The target is a formylmethanofuran dehydrogenase subunit E domain-containing protein from Methanotrichaceae.

Target sequence: MRPSTADGAAGAGGSILEETIERAVEFHGHLGPFLVLGVRMGLFARRELDSAPGEMEAAVKTGAVPSLSCLLDGIQVSAGCTLGRGNISVEPPGIAEAEFSASGRRVTIRARAEVVGEIKSWRERYASLEEAARKISKRSDEELFSWERGPG

Starting nanobody, numbered sequentially along its chain: QVQLVETGGGLVQAGGSLRLSCAASGNTGSILRMGWYRQAPGKQRELVAAIAILGRTTYADSVQGRFTISRDNAKNAVYLQMNSLTPEDTAVYFCNADTRPGGRLGGPGSYWGQGTQVTVSS

Computed backbone of the complex, before any changes:
Amino acid sequence: MRPSTADGAAGAGGSILEETIERAVEFHGHLGPFLVLGVRMGLFARRELDSAPGEMEAAVKTGAVPSLSCLLDGIQVSAGCTLGRGNISVEPPGIAEAEFSASGRRVTIRARAEVVGEIKSWRERYASLEEAARKISKRSDEELFSWERGPG
Amino acid sequence: QVQLVETGGGLVQAGGSLRLSCAASGNTGSILRMGWYRQAPGKQRELVAAIAILGRTTYADSVQGRFTISRDNAKNAVYLQMNSLTPEDTAVYFCNADTRPGGRLGGPGSYWGQGTQVTVSS
Repeated sequence: MRPSTADGAAGAGGSILEETIERAVEFHGHLGPFLVLGVRMGLFARRELDSAPGEMEAAVKTGAVPSLSCLLDGIQVSAGCTLGRGNISVEPPGIAEAEFSASGRRVTIRARAEVVGEIKSWRERYASLEEAARKISKRSDEELFSWERGPG
Repeated sequence: QVQLVETGGGLVQAGGSLRLSCAASGNTGSILRMGWYRQAPGKQRELVAAIAILGRTTYADSVQGRFTISRDNAKNAVYLQMNSLTPEDTAVYFCNADTRPGGRLGGPGSYWGQGTQVTVSS
């Protein structure tokens, strides 16, 4: 029954994005495009601020209303900014934007309006939310986001 | 829990093609990876093809270029398109799904279908 663990073992060698998305799906319950955007934002912020998970604070402007707030779950998993740690806040006005800060530095990341629109109207282009998530996951940071840096 | 049902097996002439389907039901939102294994008489079960959560695919060397794994865009189902079949592809083909972060297809706690027979005649 048990095959070799050589090159035939599926799941081995996945990217950091793939591994993080797996944890996010386990946490969240399914694969969705706003979840993917949240994971991508958190990973981007970690690179920009040169920070490990849990070393940043996040202010997430989504509000608490699904489906947009699914972005929050992606950030919690990827950035280690969680309600339980006290290093995340959920804020108005209900847009796909988050501000991350660490060590006197800050980056604000916003999903581009056309991407958010595409997700909200996903039925026009995709057979499922999961397909939309997979397509979104393949785009570059520049295709998904605009961002600005500043002092904390 | 996840249940898997394979369809599409049968008898085909060498050089021919066949498409297998695996439909998942139950807690399908938890599925992180799916794939196909096969077991020929007298041999150990071996990985044939796999597809990861974001679409990355993996193939056994013996099927590379001839087989294609794909996902149904609308539901939790995967397909195995098998082209240029040879008698050495004759086996029972099994679908497998895994729901564990950091786990692997075919590992402890993964889910198996019942299998579908593929027979390639010369």

Everything said here about binding, from contacts to outcomes, comes from computed structures and not from measurements.

The first variant made the swap I53V in the starting nanobody, which served as the template, meaning the best design so far. In CDR2, I53 packed against the target's I21 and L31, and its backbone formed a hydrogen bond with the target's R134. The modelled interface deteriorated sharply. Valine is only one carbon shorter, yet the nanobody no longer had a reliable predicted pose, which suggests that this hydrophobic patch needed the full reach of isoleucine.

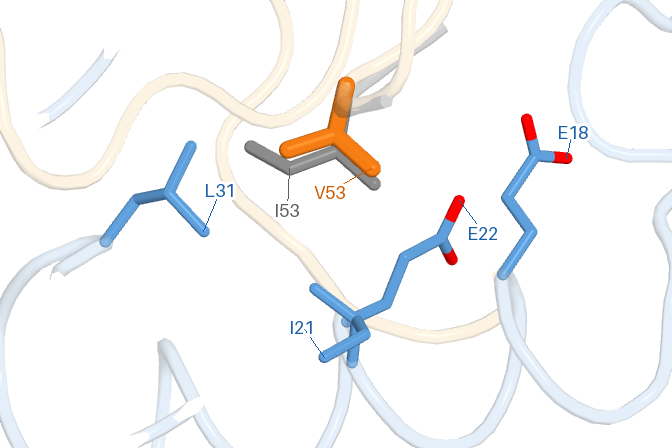
I53V near the target's E18, I21, E22 and L31, with the old side chain in gray, the new one in orange and target residues in blue. Each close-up shows one of several predicted models, with close polar atoms joined by dashes; the description keeps to bonds found in a majority of the models.

R33L replaced a CDR1 arginine that formed a salt bridge with E22, on a target helix. This variant scored far below the template and could not be placed with confidence. Leucine has no charge to offer a glutamate, so losing the ion pair was the likely cause.

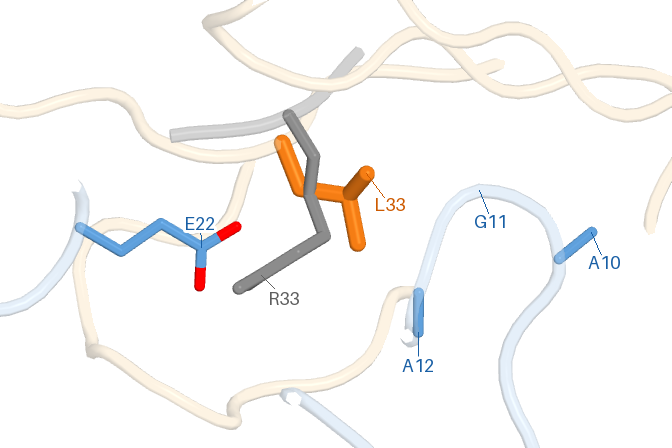
R33L with the target's A10, G11, A12 and E22.

In CDR3, R100T changed an arginine that had no consistent contact with the target. The modelled interface improved. The threonine only grazed the target's E22, but the backbone of the nanobody's G102 gained a hydrogen bond to that same glutamate. A compact side chain may have let the loop settle against the helix. R100T was carried forward into the new template.

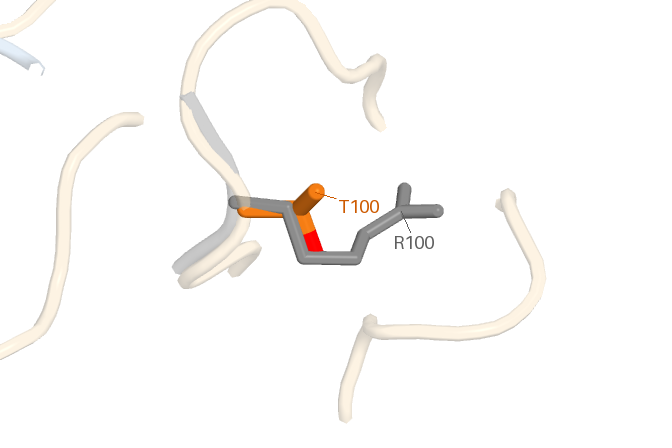
Close-up of R100T, with no target residue near enough to be drawn.

Further along CDR3, R104H swapped an arginine that lightly touched the target's D7. The variant scored above the template. Histidine made the same faint contact with D7, so the contacts did not explain the gain. The template now held R100T+R104H.

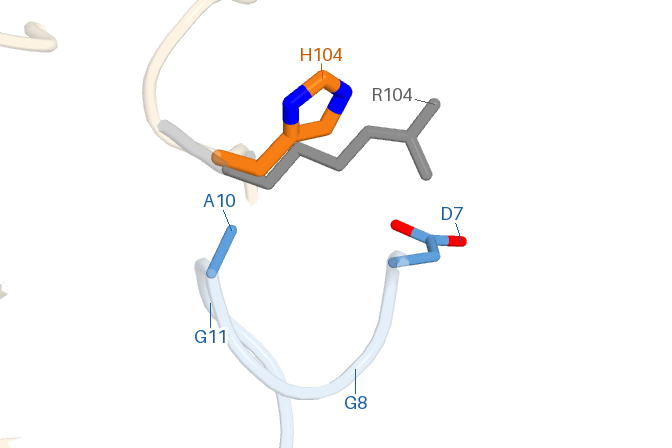
R104H beside the target's D7, G8, A10 and G11.

S30T added a methyl group to a CDR1 serine that just brushed G29, in a target loop. The score fell far below the template's, and the prediction offered no dependable pose. So faint a contact says little about why, though threonine's branch close to the backbone may have crowded the site or changed the shape of CDR1.

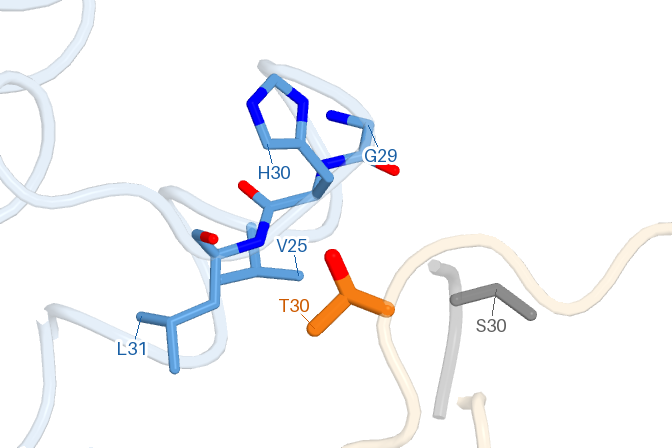
S30T overlaid on the template's pose, with the target's V25, G29, H30 and L31.

Two residues along came L32I. The nanobody's L32 rested on the target's E22 and V25, which sit about one helical turn apart. With this swap the modelled interface deteriorated badly, leaving the nanobody's position uncertain. The two side chains have the same atoms and are similarly hydrophobic, so shape was probably responsible: isoleucine branches one carbon nearer the backbone and may not lie against the helix as leucine did.

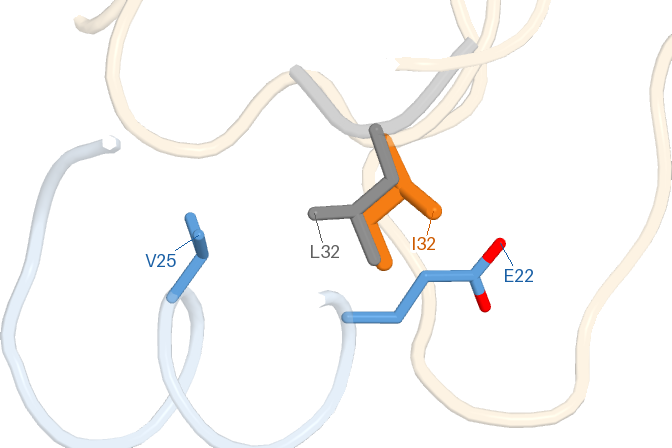
L32I superimposed on the template's pose, next to the target's E22 and V25.

I53Y returned to the CDR2 isoleucine that packed on the target's I21 and L31 and hydrogen-bonded to R134 through its backbone. It scored far below the template. As with valine, no trustworthy pose emerged. With both a smaller side chain and a large aromatic one faring poorly, the site appeared to demand a close fit.

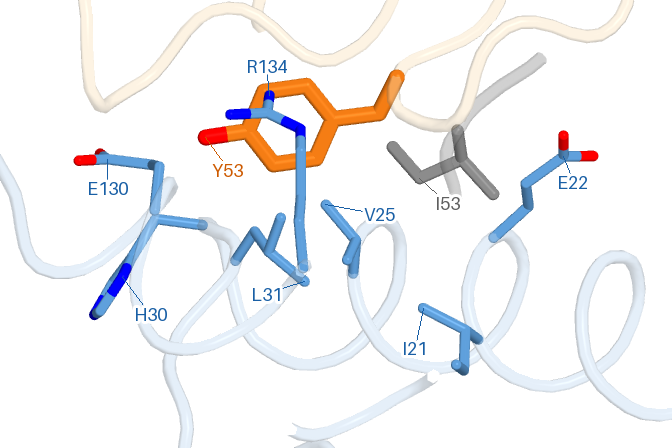
I53Y among the target's I21, E22, V25, H30, L31, E130 and R134.

Also in CDR2, T58R replaced a threonine that hydrogen-bonded to the backbone of the target's A9. The modelled interface deteriorated severely, and the model could not settle on a binding position. This stretch of the target is rich in alanine and glycine, and a long, charged arginine may have been hard to accommodate against it.

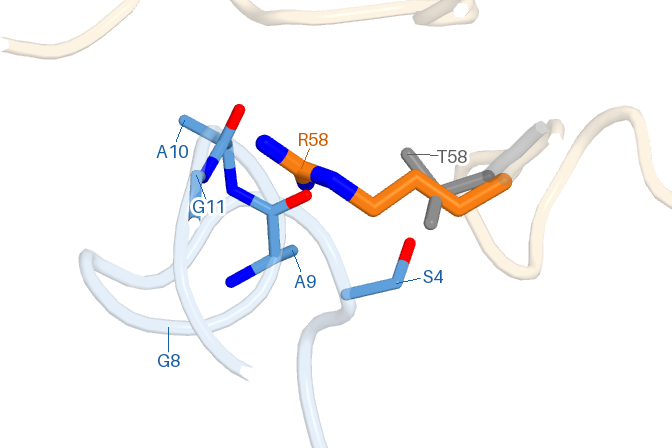
T58R laid onto the template's pose, with the target's S4, G8, A9, A10 and G11.

R33I put a different side chain in place of the CDR1 arginine paired with the target's E22. The variant landed far below the template, again without a credible pose. Two hydrophobic replacements had now given the same result, strengthening the inference that this position needed arginine's charge, and perhaps its length, to meet the glutamate.

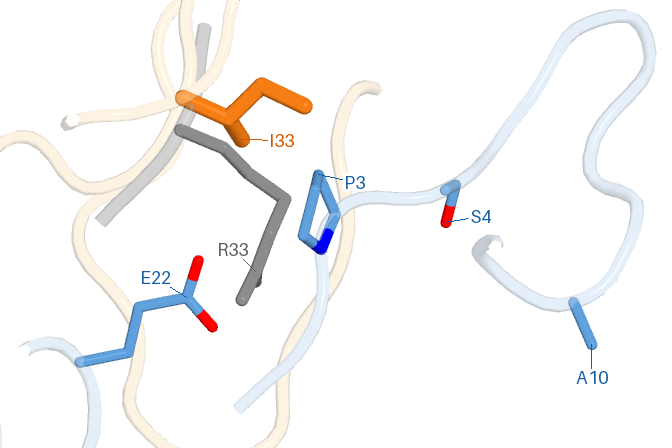
R33I with the target's P3, S4, A10 and E22.

T58N revisited the threonine bonded to the backbone of the target's A9. This time the modelled interface held about level, and the template kept T58. The asparagine made no lasting contact with the target, so the hydrogen bond appeared dispensable. That makes arginine's bulk or charge a better explanation for the T58R result than the loss of the bond.

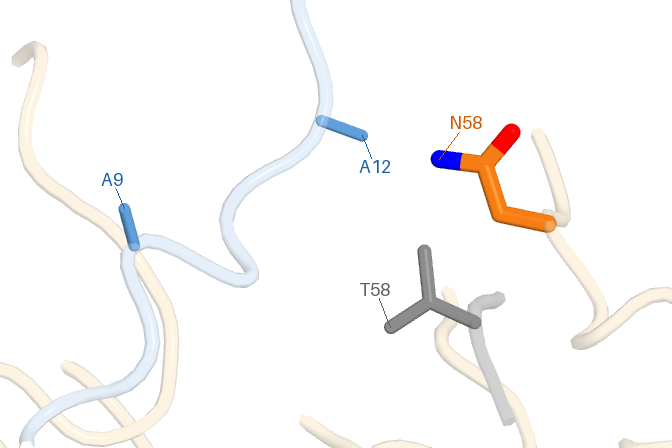
T58N near the target's A9 and A12.

G103R introduced a long, basic side chain at a CDR3 glycine that had no regular contact with the target. It scored about even with the template and was not kept. The arginine merely skimmed the target's G13 and formed no salt bridge. There seemed to be room for it, but little for it to gain.

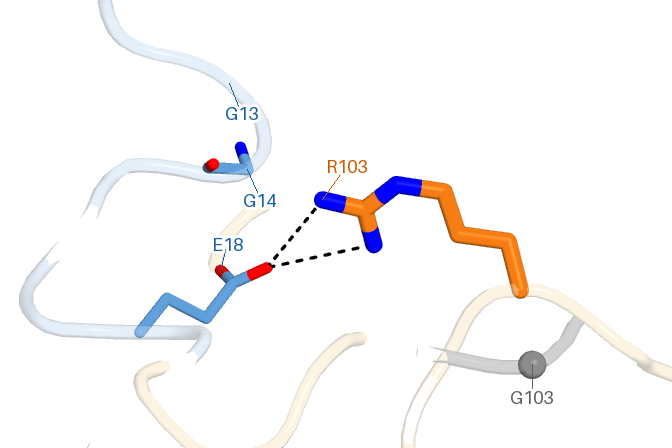
G103R with the target's G13, G14 and E18.

T100Y placed an aromatic ring at the CDR3 position where threonine grazed the target's E22. A steep deterioration of the modelled interface followed, and the pose became unreliable. Threonine had now scored above both arginine and tyrosine, consistent with a position where bulk keeps the loop from sitting well against the helix.

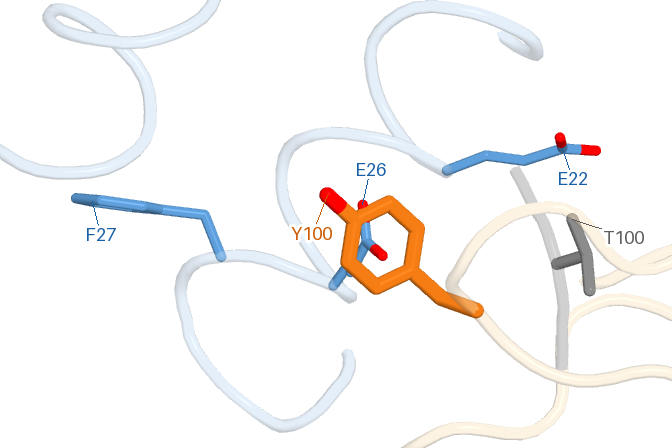
T100Y overlaid on the template's pose, with the target's E22, E26 and F27.

L54D exchanged a CDR2 leucine that packed against the target's L17, I21 and S137. This variant scored far below the template, with no convincing placement on the target. Aspartate probably gave up the hydrophobic packing while bringing a negative charge into a largely nonpolar site, where shedding its surrounding water would be costly.

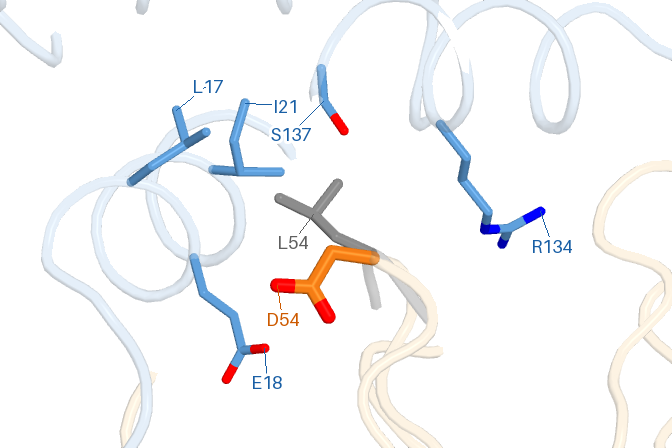
L54D superimposed on the template's pose, among the target's L17, E18, I21, R134 and S137.

A52W greatly enlarged a CDR2 alanine that made only glancing contact with the target's E18. The modelled interface deteriorated. Tryptophan did pack against E18, but the nanobody shifted on the target. The ring likely made room for itself by disturbing the surrounding fit, at a cost that the new contact did not repay.

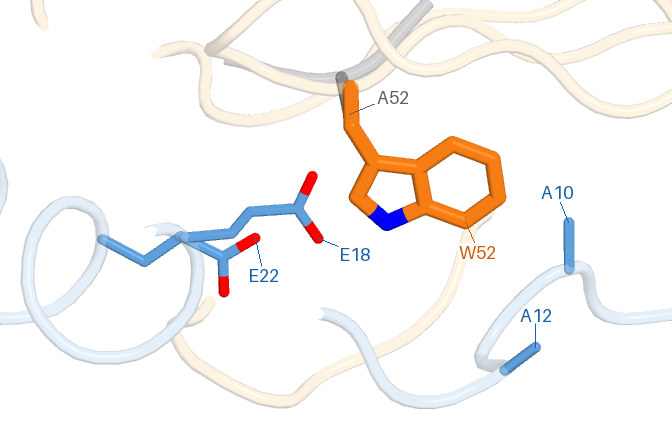
A52W with the target's A10, A12, E18 and E22.

Back in CDR3, L105T replaced a leucine that lightly touched the target's A10. The variant scored above the template. Threonine packed against the target's D7, and over in CDR2 the nanobody's R56 gained a hydrogen bond to the backbone of the target's A12. A smaller, polar side chain plausibly suited the aspartate and let this part of the target lie closer to the nanobody. The swap was kept, making the template R100T+R104H+L105T.

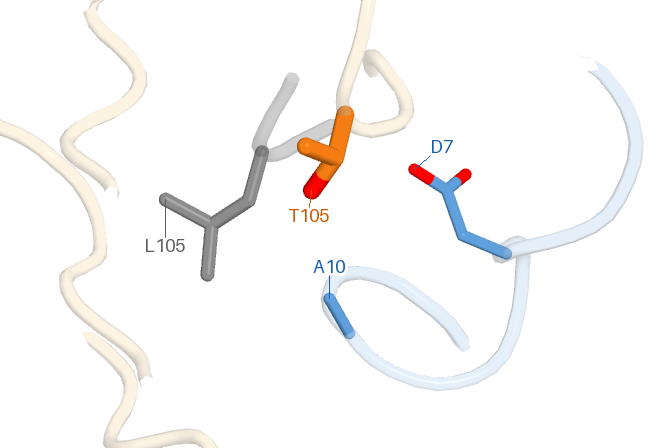
L105T beside the target's D7 and A10.

I53L changed the branching of the CDR2 isoleucine, which in this template packed on the target's I21 and V25 while keeping its backbone bond to R134. The score dropped below the template's. Leucine retained the backbone bond but packed on the target's E22 and L31 instead; the pose moved, and the nanobody's L54 lost its packing on the target's L17. Matching isoleucine's size was apparently not enough, and its shape may also have helped hold the neighboring leucine in place.

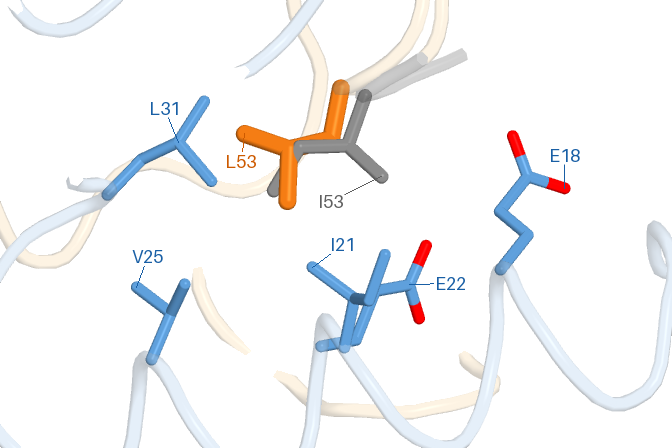
I53L among the target's E18, I21, E22, V25 and L31.

G29K gave a side chain to the nanobody's G29, a CDR1 glycine that brushed the target's V25, G29, H30 and L31. The modelled interface deteriorated. Lysine packed on the target's H30, but the nanobody's R56 lost its hydrogen bond to the backbone of the target's A12. Glycine's small size or flexibility may have allowed a close approach that lysine upset, with effects reaching across the interface.

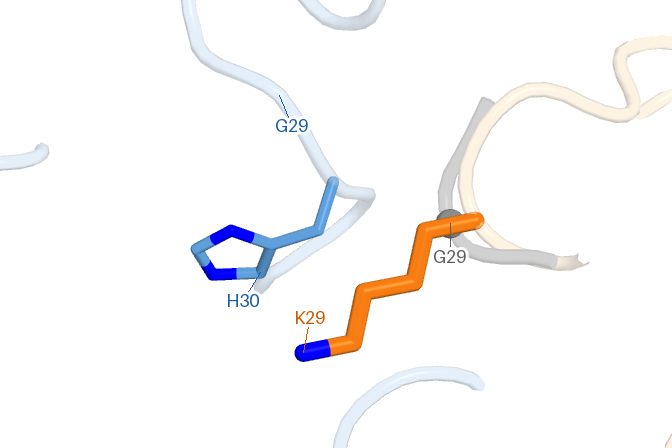
G29K next to the target's G29 and H30.

The best design overall carried R100T+R104H+L105T, all in CDR3. It scored far above the starting nanobody, and its interface was predicted with confidence.

Final sequence: QVQLVETGGGLVQAGGSLRLSCAASGNTGSILRMGWYRQAPGKQRELVAAIAILGRTTYADSVQGRFTISRDNAKNAVYLQMNSLTPEDTAVYFCNADTTPGGHTGGPGSYWGQGTQVTVSS

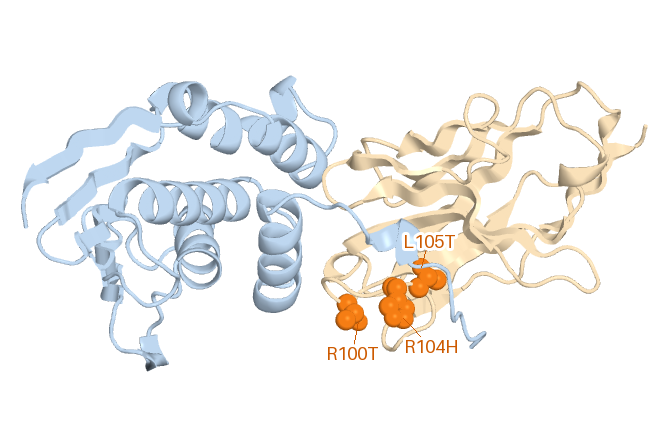
The whole final complex, with the target in pale blue, the nanobody in pale orange and the side chains that differ from the start as orange spheres.

Against this target, the predictions favored precisely shaped hydrophobic side chains on the helix running through L17, I21 and V25. The nanobody's L32, I53 and L54 supplied them, and even conservative swaps at 32 and 53 scored lower. Arginines suited that helix's glutamates: R33 paired with E22 in the starting design and tolerated neither hydrophobic replacement, while R56 paired with E18.

Other contacts in the final model were never tested by a swap. The nanobody's framework residues Y37, L47 and A50 packed on the target's D7, A9 and A10, and its N73 hydrogen-bonded to the target's S128 and E131. Its R71 lay against the target's R134 despite their like charges.

In CDR3, the predictions favored compact, polar threonines at 100 and 105 and, for reasons that stayed unclear, histidine at 104. That arrangement had P101 resting on the target's E22, R23 and E26, with the G102 backbone bonded to E22. They also favored keeping the nanobody's G29, S30 and A52 small, and avoiding a negative charge at 54, arginine at 58 and aromatic bulk at 52, 53 or 100.